# Reshaping an antibody against a DUF5069 protein

The target is a DUF5069 domain-containing protein from Planctomycetota: MPRRQLRERFEALARTWRNECRFSSSMTEIAMHPAYQQIIGMGRDAVEFLLQELDRQPDHWFWALCAITGEDPVPPEDKGDLAAMAKVWLHWGKEHHYV

The starting binder is an antibody Fv: VH: EVQLVESGGGLVQPGGSLRLSCAASGFTISDSIIHWVRQSPGKGLEWVARINIGNDVKRYADSVKGRFTISADTSKNTAYLQMNSLRAEDTAIYYCSRNDFSLGDALAYWGQGTLVTVSS VL: DIQMTQSPILLSASVGDRVTITCRASQDVSSFLAWYQQRTNGSPRLLIYSASNLASGVPSRFSGSRSGTDFTLTISSLQPEDEADYYCQQSGSLPWTFGAGTKVEIK

This is the structural model for those sequences.
């Protein structure tokens, strides 16, 4: 699939997730949403898009990044902190040449 | 419906202790982040502490570190703030609030508050 | 710690007026800024999250905007029920910090 079509699919899924997952205090509920799961199902094709979206409009994409990459670079003290976790993953993305 | 109800405030002398409770209903706190925020005429709104209940990681404002302990009991769906070595400047209305991950970590739900007065 | 400088401290306006409250962060907080309304004897109520997004149940006359480290809350047509204190709050870095507040009065 061309990268443009992959990006368009990611953006549509991200919009659906944002519209349908308002008002949640549960990361499990957020991550189990069908659109979120379909982003995970894009695999490593989504990593660059997730990191770009973290930079553009931060949101809790961290479960997807962990599930796709198999890594968890966020220290325990920062877990659940949107701003702190976004910084960690964007740094990870630079080290791994995604951004 | 999501509700948070604070209790345990009262009048205490300097050096005393109080334990505040934050009873949650309409959601399960077991993988939530709960905050305490206080409000006083002198300092306005001030973030005090948070607990990530899912991993039991706690963070505190410097002004309360070493004196206050945040905790939770998931079987009672309740968070707590143990306040020791209280000072006059701790006098405030104490609110608990829930982190809303889908709202950029904004605090959409607040309790009614509980008043703590520290006075000789 | 990030200082949130809010202005004006007191705003007196008539019903129907457009009012603007500003909040300046001492450091970059990205879009991690929220606006709260607090009526007399009430708890804070979330109005705006992530600088510009309207919270559920908040009238569309409220809006938020960001320019760098400057943030604005606008009420397009002031209503009697909007008489309250308004606070900005950053969540870009711990400790989370609030502005000192703006009291909005109906004259």
């Amino acid at each position: 699939m061309p990268r443009r079509q992959l990006r368009e699919r990611f953006e549509a899924l991200a919009r659906t997730w944002r519209n349908e997952c308002r008002f949640s205090s549960s990361m499990t509920e957020i991550a189990m949403h069908p659109a979120y799961q379909q982003i995970i199902g894009m695999g490593r094709d989504a990593v660059e898009f997730l990191l770009q979206e973290l930079d553009r409009q931060p949101d809790h994409w961290f479960w997807a990044l962990c599930a796709i990459t198999g890594e968890d670079p966020v220290p325990p003290e920062d877990k659940g902190d949107l701003a702190a976790m976004a910084k960690v993953w964007l740094h990870w993305g630079k080290e791994h040449h995604y951004v | 419906e999501v509700q948070l109800v604070e209790s345990g405030g009262g009048l205490v002398q300097p050096g005393g202790s109080l334990r505040l409770s934050c009873a949650a209903s309409g959601f399960t706190i077991s993988d939530s982040i709960i905050h305490w925020v206080r409000q006083s005429p002198g300092k306005g709104l001030e973030w005090v502490a948070r607990i990530n209940i899912g991993n039991d990681v706690k963070r505190y404002a410097d002004s309360v570190k070493g004196r206050f302990t945040i905790s939770a009991d998931t079987s009672k769906n309740t968070a707590y703030l143990q306040m020791n070595s209280l000072r006059a400047e701790d006098t405030a209305i104490y609110y608990c609030s829930r982190n809303d991950f889908s709202l950029g970590d904004a605090l959409a739900y607040w309790g009614q508050g509980t008043l703590v007065t520290v006075s000789s | 710690d990030i200082q949130m400088t809010q202005s004006p401290i007191l705003l007196s306006a008539s019903v129907g007026d457009r009012v603007t409250i500003t909040c300046r962060a001492s450091q970059d907080v990205s879009s991690f800024l929220a606006w709260y309304q607090q009526r007399t004897n009430g708890s804070p109520r979330l109005l705006i999250y992530s600088a510009s997004n309207l919270a559920s149940g908040v009238p569309s006359r409220f809006s938020g905007s960001r320019s760098g480290t400057d943030f604005t809350l606008t009420i397009s047509s002031l209503q009697p029920e909007d008489e309250a204190d308004y606070y900005c709050q950053q969540s870009g870095s711990l400790p989370w910090t609030f502005g000192a507040g703006t009291k909005v009065e109906i004259k």

The site centres on target loops R22–S26, Q57–H60 and K79–G80–D81, with neighbouring helices supplying M27, I30, L82 and A83. Binder residues are marked HC (heavy chain) or LC (light chain) and numbered sequentially along each chain; unmarked residues are the target's.

All structures and shifts in binding here come from a computational model, not from measurement. Each variant is built on, and compared with, the best design so far, the incumbent.

## 1. HC 57 and 102

HC V57 rests against P76 and E77, while HC S102 hydrogen-bonds to the backbone of C21 and F23. What happens with V to I at position 57 and S to D at position 102?

Predicted binding is greatly reduced. The model cannot place this variant reliably, so there are no contacts to show which change is responsible.

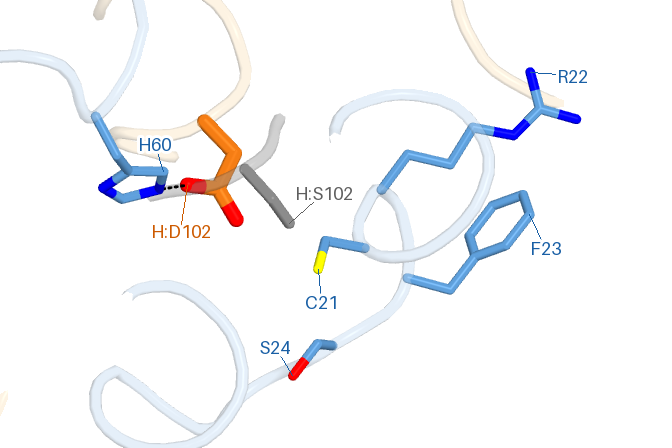
HC S to D at position 102 near target C21, F23 and S24, with the old side chain gray, the new one orange and target residues blue. In every panel, a dashed line is a polar contact in that particular model; the discussion ignores those that don't recur across predictions.

## 2. HC 104 and LC 94

HC G104 only grazes L82, as LC L94 does D81. What follows from G to K at HC position 104 with L to M at LC position 94?

The variant is predicted to bind more tightly and becomes the incumbent. HC K104 forms a salt bridge with D59, hydrogen-bonds to the P58 backbone and lies against L82, although HC D31 loses S26. LC M94 remains marginal, so the lysine is the likelier contributor, but the pairing leaves that unproven.

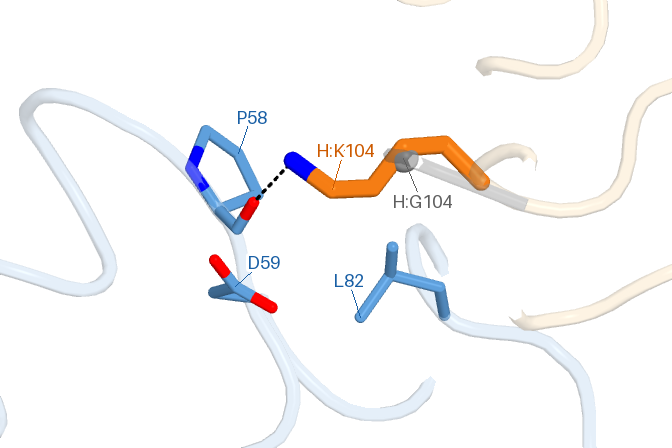
HC G to K at position 104, with target P58, D59 and L82.

## 3. HC 57 and 104

HC V57 meets P76 and E77; HC K104 engages P58, D59 and L82. How do V to K at position 57 and K to Y at position 104 fare?

By the model, this variant is far less likely to bind. No dependable pose emerges. Losing the salt bridge is a plausible cause, though either change could be at fault.

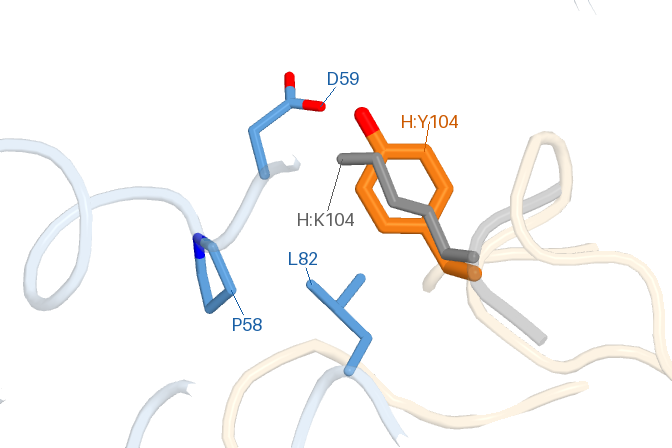
HC K to Y at position 104, laid onto the incumbent's pose beside target P58, D59 and L82.

## 4. HC 33, LC 53 and LC 92

HC I33 touches G80, LC N53 has no lasting contact, and LC G92 bonds to K87 through its backbone. What if all become aromatic: I to F at HC position 33, N to F at LC position 53 and G to W at LC position 92?

Predicted binding is improved, and all three changes carry forward. HC F33 covers G80 and D81, LC F53 meets Q57, and LC W92 keeps the backbone bond while lying across A83, A86 and K87. Together, the added packing seems to outweigh HC contacts lost at P76 and E77.

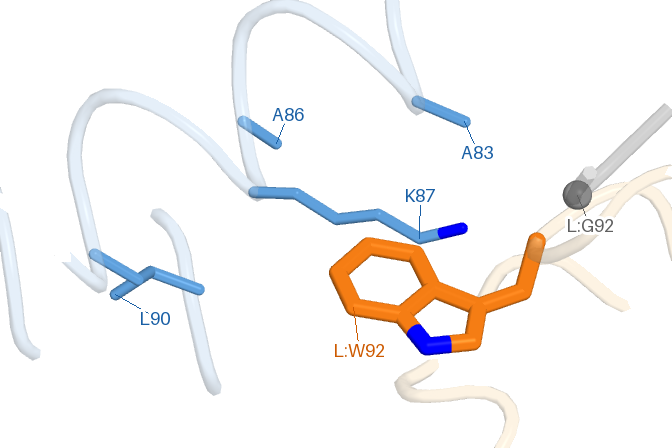
LC G to W at position 92, with target A83, A86, K87 and L90.

## 5. LC 52

LC S52 just brushes Q57. Does the longer reach of S to E at position 52 matter?

Predicted binding is essentially unchanged, and the incumbent stays. LC E52 hydrogen-bonds to Q57, but that may only repay the cost of drawing a charged group away from water.

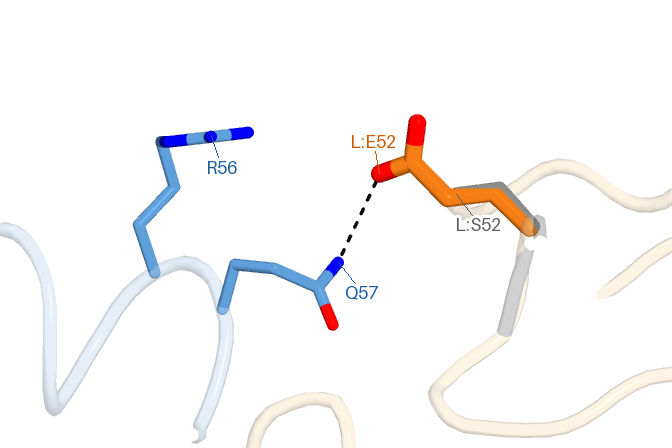
LC S to E at position 52, with target R56 and Q57.

## 6. HC 102 and LC 53

HC S102 now sits against F23, and LC F53 against Q57. What comes of S to F at HC position 102 with F to L at LC position 53?

The predicted effect is negative. HC F102 takes over S25, M27 and I30 from HC F101, which moves to G80 and M85, while LC L53 scarcely reaches R22 and Q57. The new ring apparently displaces an existing one just as LC packing thins.

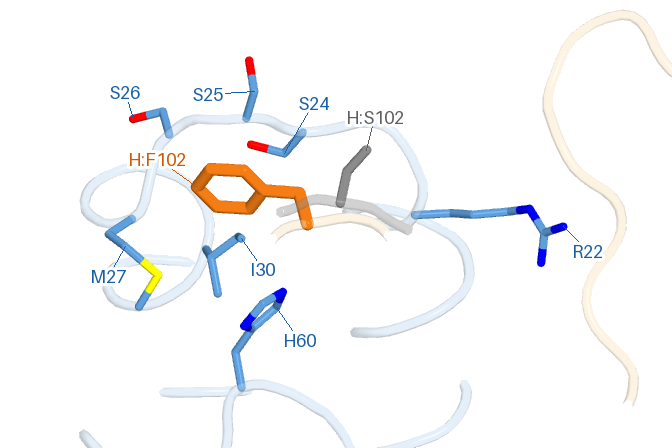
HC S to F at position 102, with target S25, M27, I30 and H60.

## 7. HC 33, HC 101 and LC 30

HC F33 covers G80 and D81, HC F101 nestles among S25, M27, I30 and H60, and LC S30 bonds to the D55 backbone. What about F to V at HC position 33, F to P at HC position 101 and S to F at LC position 30?

The variant is predicted to bind more weakly. It adopts a different pose, with LC F30 against D55, L90 and K94, HC V33 lacking steady contact, and HC P101 skimming D81 to A83. The new patch probably cannot replace what both HC rings supply.

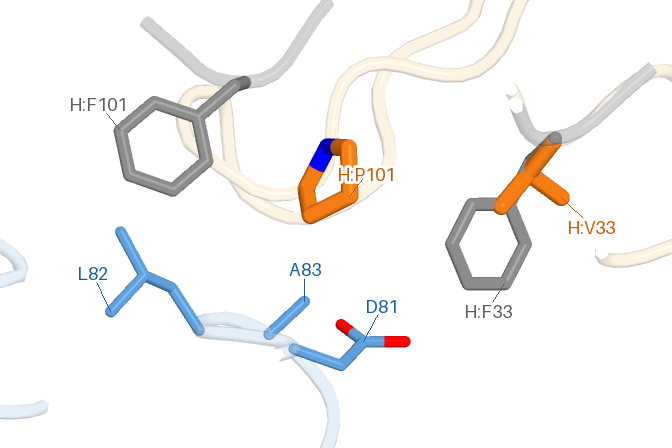
HC F to P at position 101 and F to V at position 33, with the old binder laid onto the new pose near target D81, L82 and A83.

## 8. LC 32, 52 and 92

LC F32 contacts P58, L82 and A83, LC S52 brushes Q57, and LC W92 spans A83, A86 and K87. Where do F to W at position 32, S to T at position 52 and W to N at position 92 lead?

Predicted binding is sharply reduced. The pose shifts, and LC W32 occupies the former LC W92 patch. LC N92 keeps only the backbone bond, and LC T52 has no stable partner. The shift may be costly in itself, since HC contacts with F23, S25 and E77 disappear.

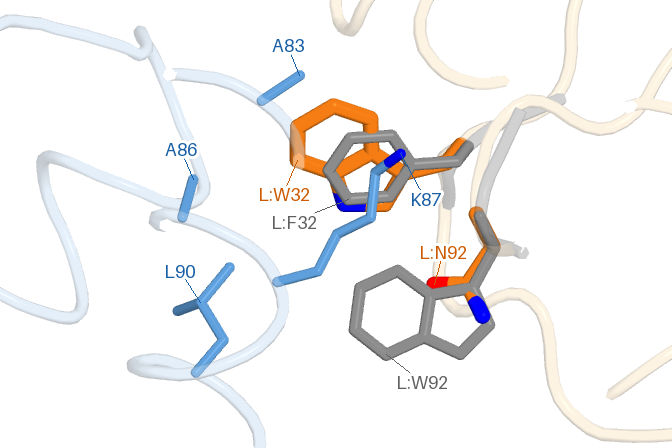
LC F to W at position 32 and W to N at position 92, with the old binder laid onto the new pose near target A83, A86 and K87.

## 9. LC 32

The incumbent's LC F32 lies against P58, L82 and A83. What does F to M at position 32 do alone?

This variant is more likely to bind, by the model, and becomes the incumbent. LC M32 keeps P58 and L82 but releases A83. Meanwhile LC S30 and LC W92 reach P58, and HC N55 regains a bond to the P76 backbone. A slimmer, flexible side chain may let its neighbours settle closer.

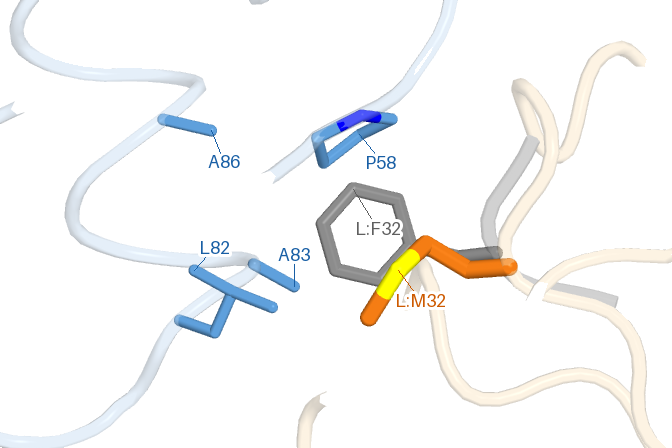
LC F to M at position 32, with target P58, L82 and A83.

## 10. LC 54

LC L54 hydrogen-bonds to R22 through its backbone. What should we expect from L to F at position 54?

The predicted effect is about neutral, so leucine stays. LC F54 makes the same bond, which presumably depends little on the side chain.

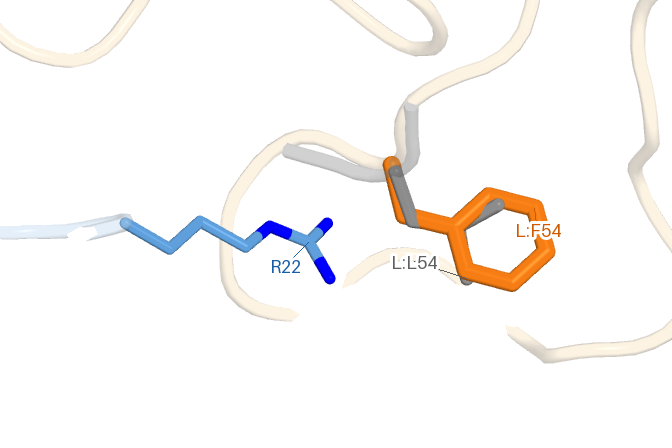
LC L to F at position 54, with target R22.

## 11. HC 101 and LC 31

HC F101 fits against S25, M27, I30 and H60; LC S31 bonds to Q57 and the R56 backbone. How does F to Y at HC position 101 combine with S to K at LC position 31?

Binding is predicted to be weaker. HC Y101 loses S25 and I30, while LC K31 loses Q57 and brings its positive charge near R56. Either a hydroxyl in a largely nonpolar patch or charge repulsion could explain this.

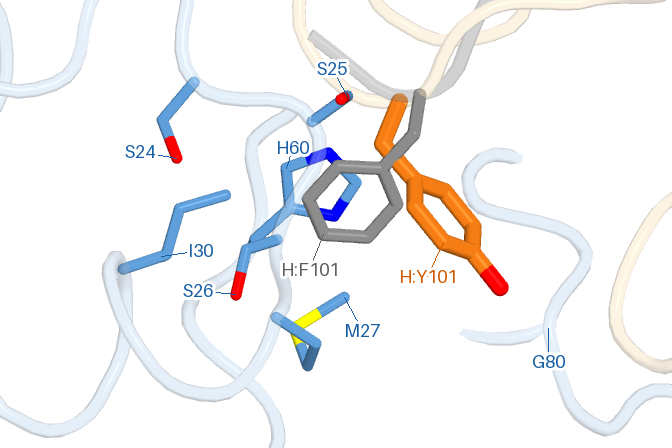
HC F to Y at position 101, with target S25, M27, I30 and H60.

## 12. HC 104

HC K104 lies along D59, H60 and L82, forming a salt bridge with D59. What happens with only K to Y at position 104?

The predicted effect is strongly negative. HC Y104 touches the same residues and hydrogen-bonds to D59, but the salt bridge is gone, as is the bond from LC L54 to R22. With packing preserved, the positive charge looks like the important loss.

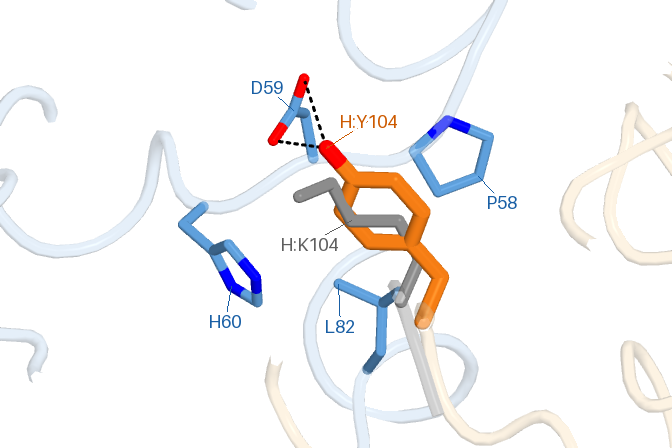
HC K to Y at position 104, with target D59, H60 and L82.

## 13. HC 101, HC 102 and LC 32

HC F101 occupies the patch around M27, HC S102 touches F23, and LC M32 meets P58 and L82. What results from F to H at HC position 101, S to Q at HC position 102 and M to F at LC position 32?

The variant is predicted to bind much more weakly. HC H101 retains only its backbone bond to H60, HC Q102 turns to S24, and LC F32 regains A83. Lost hydrophobic packing likely compounds the cost of undoing variant 9.

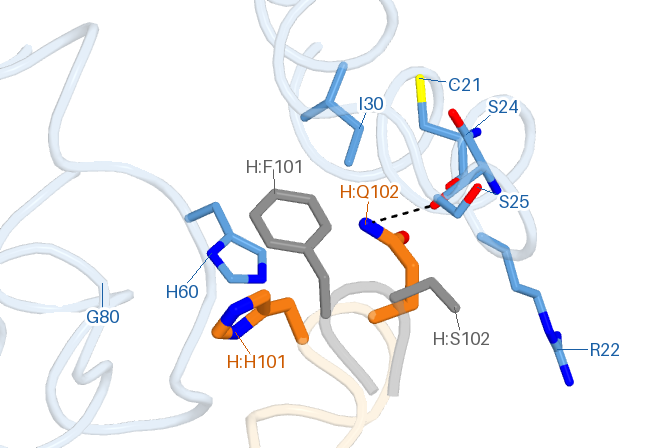
HC F to H at position 101 and S to Q at position 102, with target S24, S25, I30 and H60.

## 14. HC 101 and 105

HC D105 bonds to the L82 backbone while sitting near the similarly charged D81, and HC F101 holds its patch around M27. How do F to Y at position 101 and D to A at position 105 balance out?

By the model, binding is much less likely. HC Y101 loses M27 and I30, and HC A105 hardly reaches L82. Any relief from repulsion seems outweighed by the lost packing and hydrogen bond, whose shares cannot be separated.

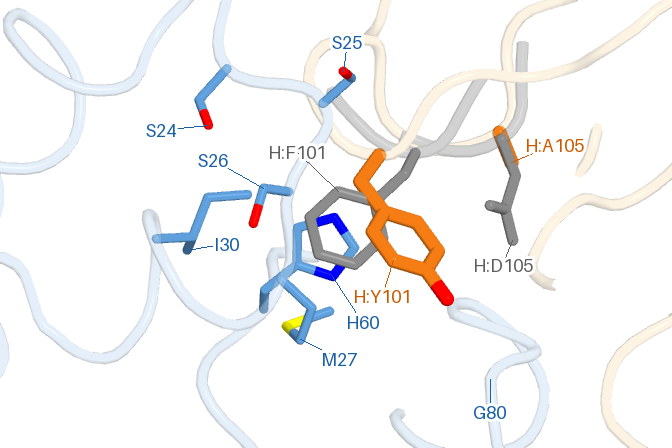
HC F to Y at position 101 and D to A at position 105, with target S25, M27, I30 and H60.

## 15. LC 91

LC S91 makes glancing contact with A83. What does S to M at position 91 bring?

Predicted binding stays about the same, and serine is kept. LC M91 still only skims A83, suggesting that its extra length finds little to hold. HC K104 loses contact with H60 at no evident cost.

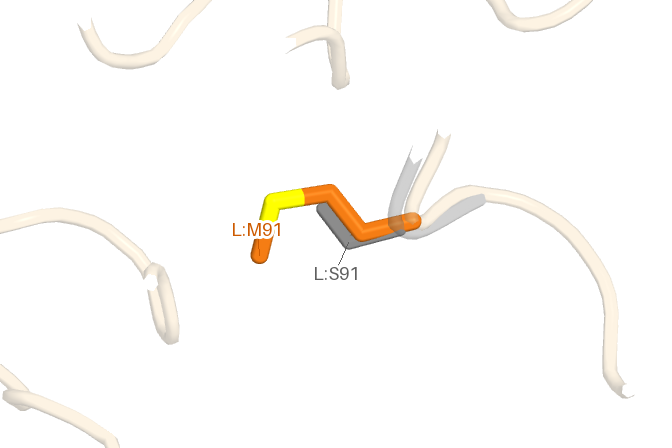
LC S to M at position 91, with no target residue close enough to draw.

## 16. LC 92

LC W92 now spans P58, A83, A86 and K87. What is the effect of W to N at position 92 by itself?

Predicted binding is greatly reduced. LC N92 keeps the backbone bond to K87 but none of the packing, and HC contacts with D81 and H60 are lost too. LC M32 picks up A83, apparently a poor substitute for the broad indole ring.

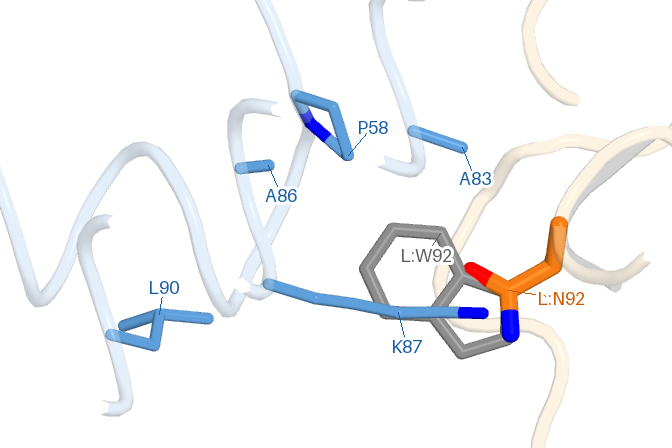
LC W to N at position 92, with target P58, A83, A86 and K87.

## What does this target want?

The best design overall is variant 9: VH: EVQLVESGGGLVQPGGSLRLSCAASGFTISDSFIHWVRQSPGKGLEWVARINIGNDVKRYADSVKGRFTISADTSKNTAYLQMNSLRAEDTAIYYCSRNDFSLKDALAYWGQGTLVTVSS VL: DIQMTQSPILLSASVGDRVTITCRASQDVSSMLAWYQQRTNGSPRLLIYSASFLASGVPSRFSGSRSGTDFTLTISSLQPEDEADYYCQQSWSMPWTFGAGTKVEIK

It carries HC F33 and HC K104 with LC M32, LC F53, LC W92 and LC M94, and is predicted to bind far more tightly than the start.

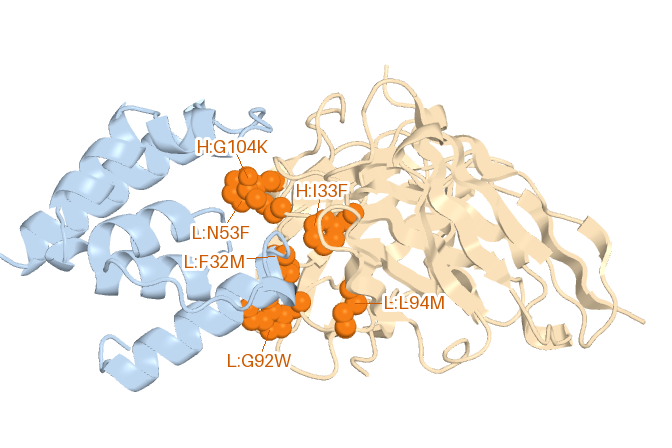
The whole final complex, with the target pale blue, the binder pale orange and side chains that differ from the start as orange spheres.

The predictions most clearly favor a positive charge at HC 104 beside D59, a broad aromatic at LC 92 over A83, A86 and K87, and a flexible hydrophobic side chain at LC 32 against P58 and L82. A single change supports each.

On the less direct evidence of combined changes, they favor phenylalanine at HC 101 against M27 and I30, rings at HC 33 and LC 53, serines at HC 102 and LC 31, and aspartate at HC 105 bonding to the L82 backbone.

They argue against tyrosine at HC 104 and asparagine at LC 92 and, more tentatively, against polar rings or proline at HC 101, a competing ring at HC 102, and positive charge beside R56. The larger side chains tried at LC 52, LC 54 and LC 91 bring no predicted gain.